Interviewer: The starting design is a 65-residue minibinder: QPLENMDPVEFFMRFLRAIRDYRRRNPERGRAAAAADNFNYDPDLAALIRRYIARFVRVLRRAAQ

Its target is a DNA-binding OmpR family response regulator from Paracoccaceae, possibly just one domain: MWGSRSISPRSRRGSGLMCAGATAAGATEVGLGALRVDLAGRRVYGPGGEVRLTAREWAVLALLVAARGRVQSRAMLEDALYSFDEEIAGNAVEVYVSRLRGKLGADVIETRRGLGYLVR

This is the structural model for those sequences.
Amino acid sequence: MWGSRSISPRSRRGSGLMCAGATAAGATEVGLGALRVDLAGRRVYGPGGEVRLTAREWAVLALLVAARGRVQSRAMLEDALYSFDEEIAGNAVEVYVSRLRGKLGADVIETRRGLGYLVR
Amino acid sequence: QPLENMDPVEFFMRFLRAIRDYRRRNPERGRAAAAADNFNYDPDLAALIRRYIARFVRVLRRAAQ
């Protein structure tokens, strides 16, 4: 007796996709130009492949992404760094912005002279 | 749910405050994690961060709608 096992269990697409639709590409991955930023994983995917961020680099980028389109003052970025570090050099914001630019591209973070930084 | 309606920057600043409060209550452990630039040096701090990141993802998702 062969072929009597035509069981057609209902296949659902939604279990991972719809529940994780919390995971629609724009919800937890943020596009920044050619980059895709995985905030939860502290990873960025770009033209040169995957880039990992240190805790301090992540804190700066995450604040800028949270504020996307709005300038964040140097003081706010310092506050993010102080929350993760006990000791910070006086030019720490500039150092981490420079490191992020080196890792992610020169145009990812915009400087608004006298006001602070943003991502678009 | 109130947290998920919060402005993402306001939520992130609340997260930073929780980190700072943890470090204030646990000064030696906070310094060790910061010096290592690695949250996993302190499992309690790592768990706190994981909880906030999960909520942050939901806040960002809601704000994007």

How does the binder sit?

Designer: Its first helix lays V9, F12, M13, F15 and L16 on a largely nonpolar target surface including W58, L63, A66 and F84. Its third helix adds I53 and F56, while its loop residues D7 and D37 form salt bridges with target R70 and R56. All structures and outcomes here are computed, not measured.

Interviewer: Do P27R and L60Y weaken or strengthen the grip?

Designer: They weaken it greatly in the prediction, leaving no reliable pose. Binder L60 only grazes target L39 and A66, so tyrosine may not fit, but replacing P27 could also disturb the second helix.

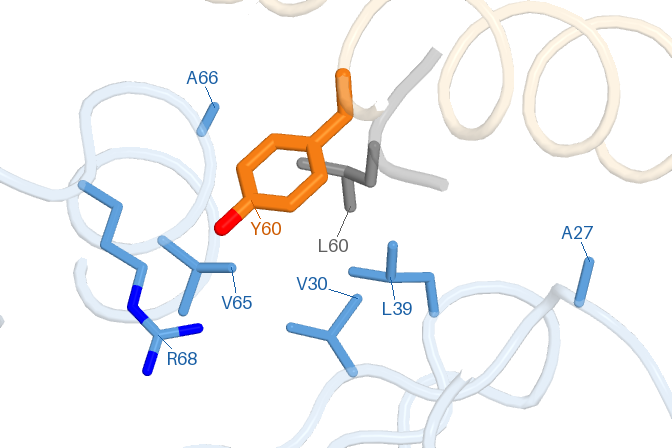
L60Y near target L39 and A66, with the old side chain gray, the new one orange and target residues blue. The close-ups each come from a single predicted structure, whose polar contacts are dashed; the text follows the consensus of the predictions, so the two can differ.

Interviewer: Should I expect P8F and I53L to leave binding intact?

Designer: No, expect it to be far worse, with no dependable placement. In the incumbent, our best design so far, P8 rests on target A66 and I53 on target A40 and W58. Either site may be sensitive to shape.

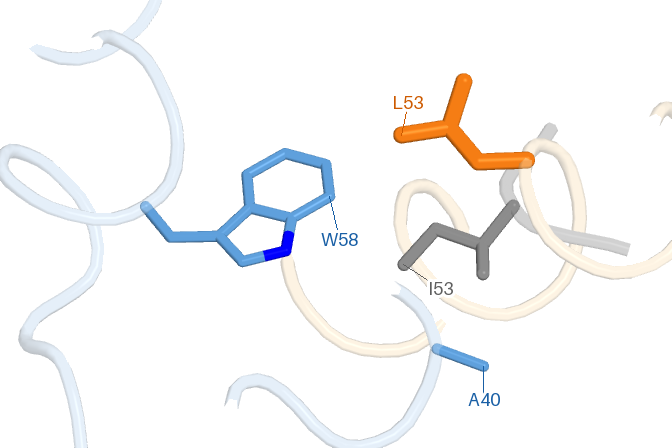
I53L, overlaid on the incumbent's pose, beside target A40 and W58.

Interviewer: What would you anticipate from F12Y, R31M and F56Y?

Designer: A steep predicted decline, and an uncertain pose. Binder R31 has no steady partner, but F12 meets target W58, A62 and L63, and F56 meets target L39 and A66. Burying hydroxyls there may be costly.

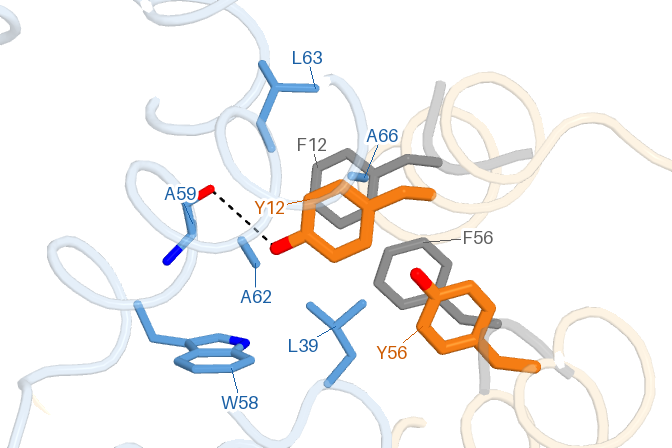
F12Y and F56Y among target L39, W58, A62, L63 and A66.

Interviewer: Do D7I and L60A loosen or tighten the hold?

Designer: They loosen the modelled hold severely, and no clear pose emerges. Isoleucine cannot keep the salt bridge to target R70, and alanine offers less surface to target L39 and A66. Either could be responsible.

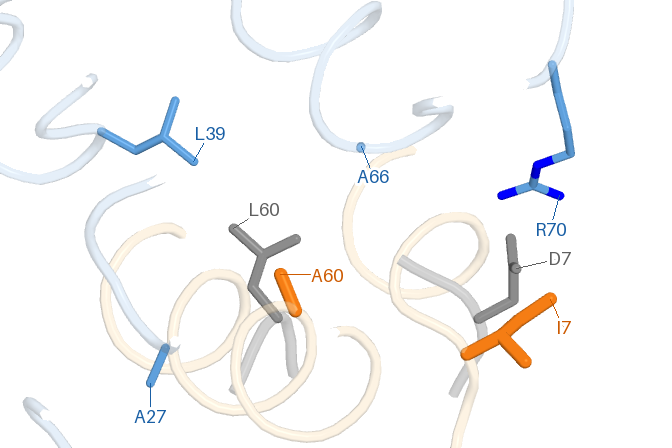
D7I and L60A, overlaid on the incumbent's pose, with target L39, A66 and R70.

Interviewer: Would F39Y with L60A change binding?

Designer: Yes, much for the worse, with no trustworthy pose predicted. Binder F39 lies against target R42, A55 and F84, where a hydroxyl might fit poorly, but L60A is again a suspect.

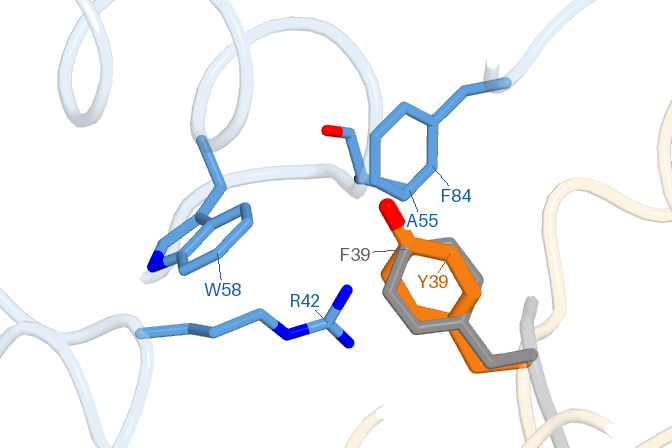
F39Y, overlaid on the incumbent's pose, near target R42, A55 and F84.

Interviewer: What outcome would you expect from D37E and I49V?

Designer: Essentially no predicted change, so the incumbent stays. Glutamate keeps the hydrogen bond to target T54 and the salt bridge to R56, though it loses the bond to A55's backbone. Binder position 49 has no steady contact either way.

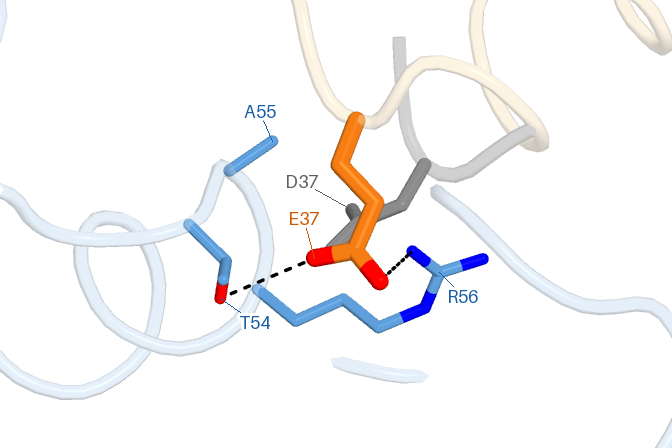
D37E beside target T54, A55 and R56.

Interviewer: Is the grip weaker or stronger with M13V, R31Y and V57E?

Designer: Much weaker, by prediction, and the placement is unresolved. Valine may fall short of target M76, which binder M13 reaches, while glutamate puts a charge where binder V57 touches target T28.

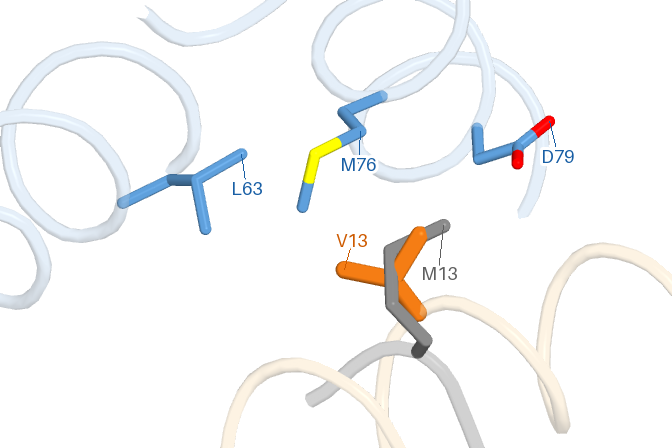
M13V near target L63, M76 and D79.

Interviewer: Does binding stay intact with F12Y and D37Y?

Designer: No, it is computed to be far worse, without a reliable pose. The hydroxyl at binder position 12 may again be unwelcome, and tyrosine at 37 gives up the charge that pairs with target R56.

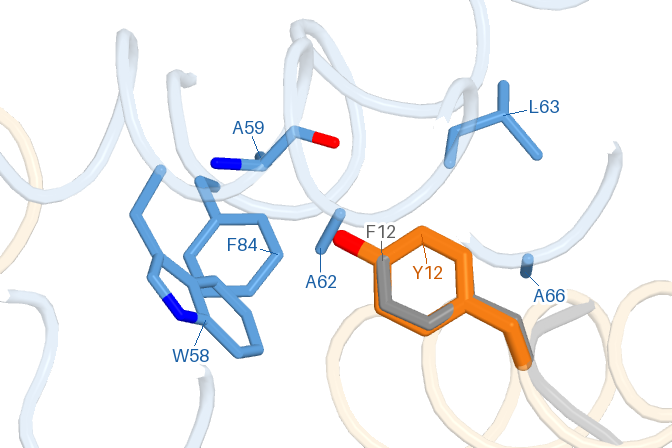
F12Y, overlaid on the incumbent's pose, among target W58, A62 and L63.

Interviewer: What do you anticipate for R23A, D37E and A64Q?

Designer: About the same predicted binding, so the starting design remains the incumbent. Binder position 23 loses its links to target S83 and E86, and E37 merely leans on target T54. New packing by binder F12, M13 and R20 may compensate.

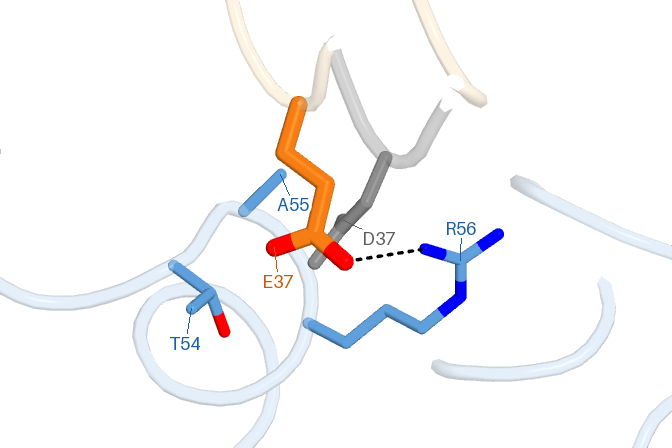
D37E with target T54, A55 and R56.

Interviewer: Do L16I, F39Y and F56E weaken or strengthen binding?

Designer: They weaken it sharply, with no convincing pose predicted. Glutamate brings charge to nonpolar target L39 and A66, and isoleucine may fit target A80, S83 and F84 less well than leucine. This variant cannot separate the mutations.

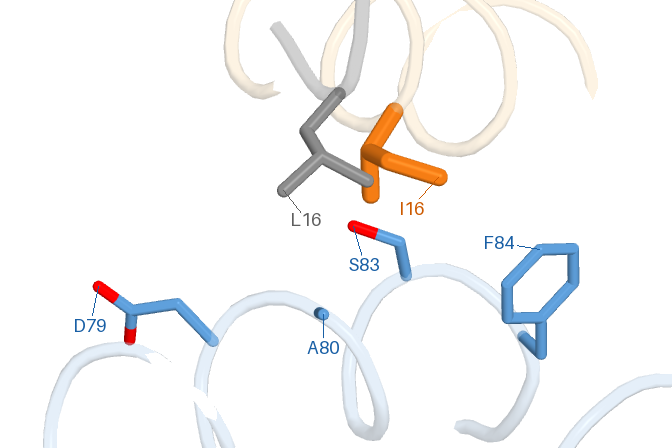
L16I near target A80, S83 and F84.

Interviewer: Should I expect N38D and F39P to change binding?

Designer: Yes, for the better in the prediction, and this variant becomes the incumbent. Neither new residue holds a steady contact, but the pose shifts: binder V9, M13 and R20 gain packing against target L63, A80 and E86, respectively. Proline restricts the backbone, so a reshaped loop is plausible, though either mutation could contribute.

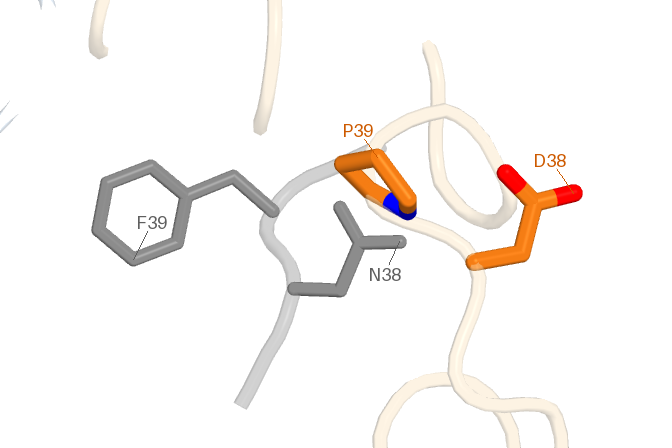
F39P and N38D, with the old binder overlaid on the new pose and no target residue close enough to draw.

Interviewer: What would V9L, F12W and R61Y do?

Designer: Bring a large predicted decline, with the pose in doubt. Binder V9 and F12 already sit against the target helix carrying L63, so larger side chains may crowd it. The hydrogen bond from binder R61 to target G26 is also at risk.

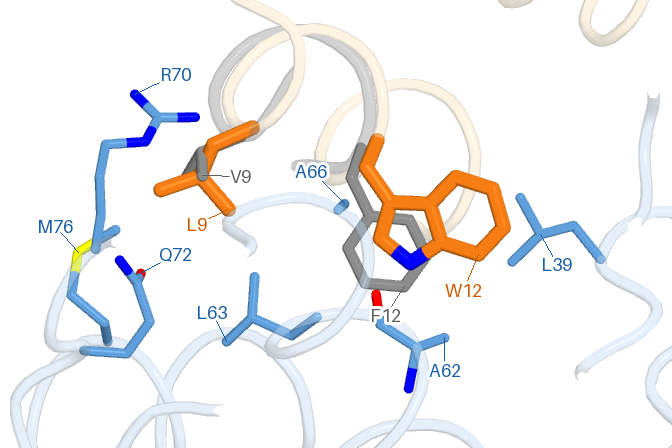
V9L and F12W near target A62, L63 and A66.

Interviewer: Do R20H and F56N tighten or loosen the grip?

Designer: They loosen it drastically in the model, leaving no credible placement. Histidine is unlikely to keep arginine's salt bridge with target E86, and small, polar asparagine is a poor cover for target L39 and A66.

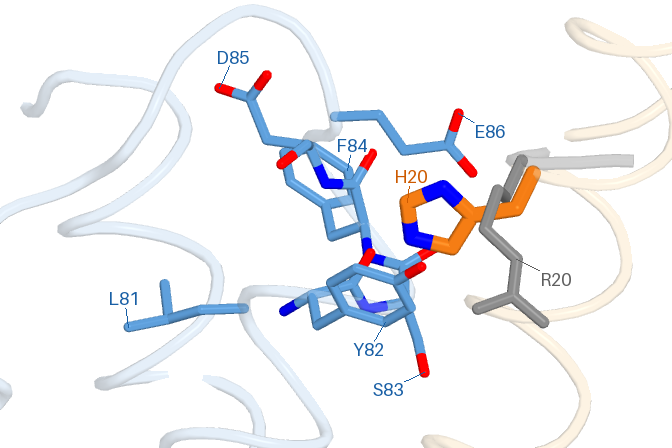
R20H, overlaid on the incumbent's pose, near target S83 and E86.

Interviewer: Would R24E, I53G and R61Q leave binding intact?

Designer: No, predicted binding is worse. Glycine loses target W58 and only brushes L39 and A40. Binder positions 20 and 24 lose their salt bridges to target E86, and Q61 lets go of target G26 and A27. Each loss may matter.

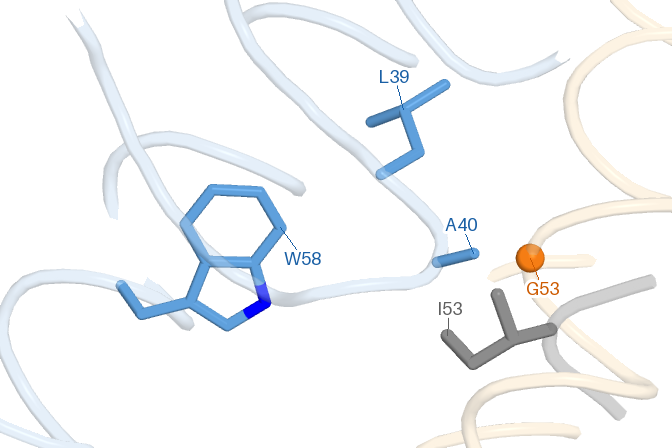
I53G beside target L39, A40 and W58.

Interviewer: What would you anticipate from P8R and L16Y?

Designer: A large decline in predicted binding. Binder R8 gains hydrogen bonds to the target backbone but sits near positively charged target R70. Binder Y16 keeps target F84 while losing A80 and S83. The pose shifts, parting binder F12 from target W58 and V9 from target L63 and A66, which probably outweighs the new bonds.

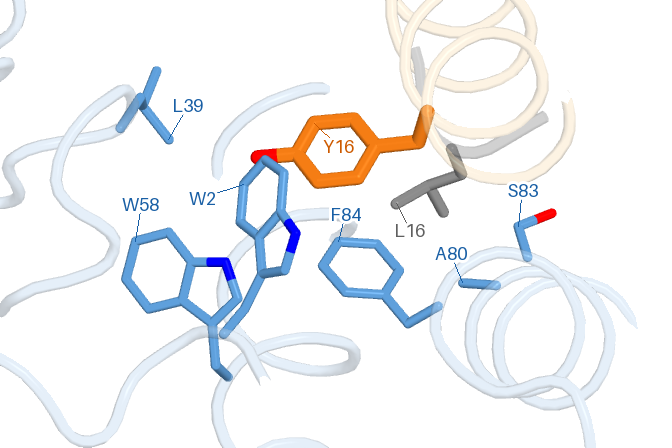
L16Y with target W58, A80, S83 and F84.

Interviewer: Do F15M and A54E weaken or strengthen the hold?

Designer: They strengthen the predicted hold, and both join the incumbent. Methionine keeps the contact with target W58, perhaps fitting its ring more flexibly, while glutamate just skims target A27 and T28. The contacts do not clearly explain the gain.

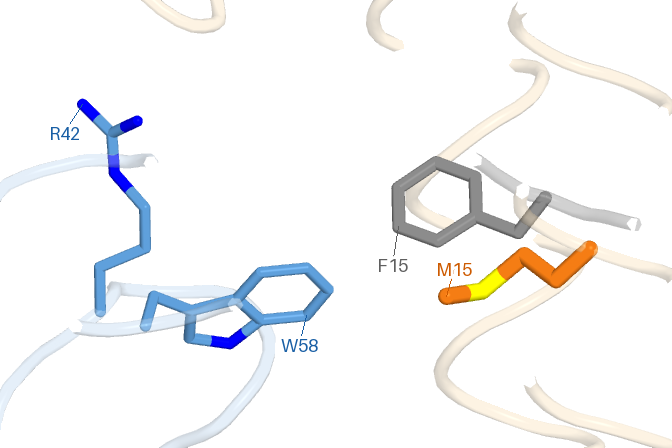
F15M beside target R42 and W58.

Interviewer: Should I expect Y22W, N40D and I53M to change binding?

Designer: Yes, expect an improvement, and all three are kept. Binder D40 gains a salt bridge with target R43, M53 retains target L39 and W58 but not T28 and A40, and W22 has no steady partner. As the pose shifts, binder R20 pairs with target D79, and F12 trades target W58 for A66. The new charge pairs may help, but no mutation is isolated.

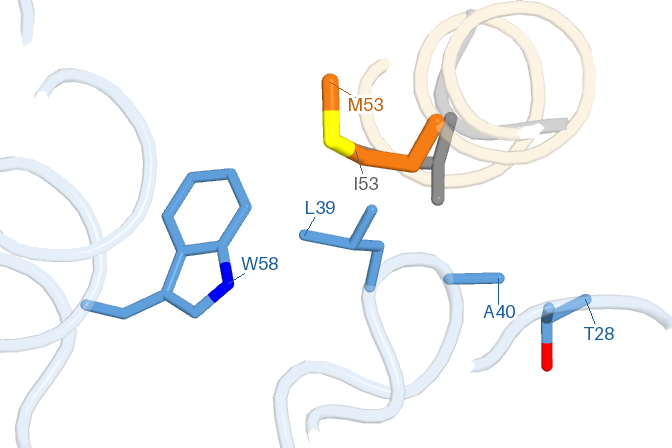
I53M among target T28, L39, A40 and W58.

Interviewer: Which design is best overall?

Designer: That variant, which carries F15M, Y22W, N38D, F39P, N40D, I53M and A54E. It is predicted to bind far better than the start, with a confidently modelled interface: QPLENMDPVEFFMRMLRAIRDWRRRNPERGRAAAAADDPDYDPDLAALIRRYMERFVRVLRRAAQ

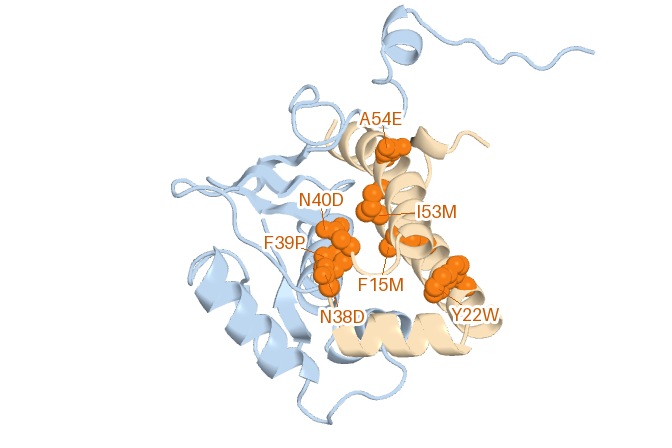
The final complex, with the target pale blue, the binder pale orange and side chains that differ from the start as orange spheres.

Interviewer: So what does this target want from a binder?

Designer: The predictions favor a nonpolar core: binder P8, V9, F12 and M13 over target L63, A66 and their neighbors, L16 on target A80 and S83, F56 on target L39 and A66, and methionines at 15 and 53 against target W58.

Around it, they favor complementary charges. Binder aspartates 7, 37, 38 and 40 pair with target R70, R56, R52 and R43, respectively, and binder R20 with target D79. The binder's loop accommodates proline at 39, and glutamate at 37 appears tolerated in the starting design.

They disfavor variants with bulkier residues at binder positions 8, 9, 12 or 16, polar groups at 56, glycine at 53, or no acid at 7 or 37. Because these mutations all come in combinations, each preference remains an inference.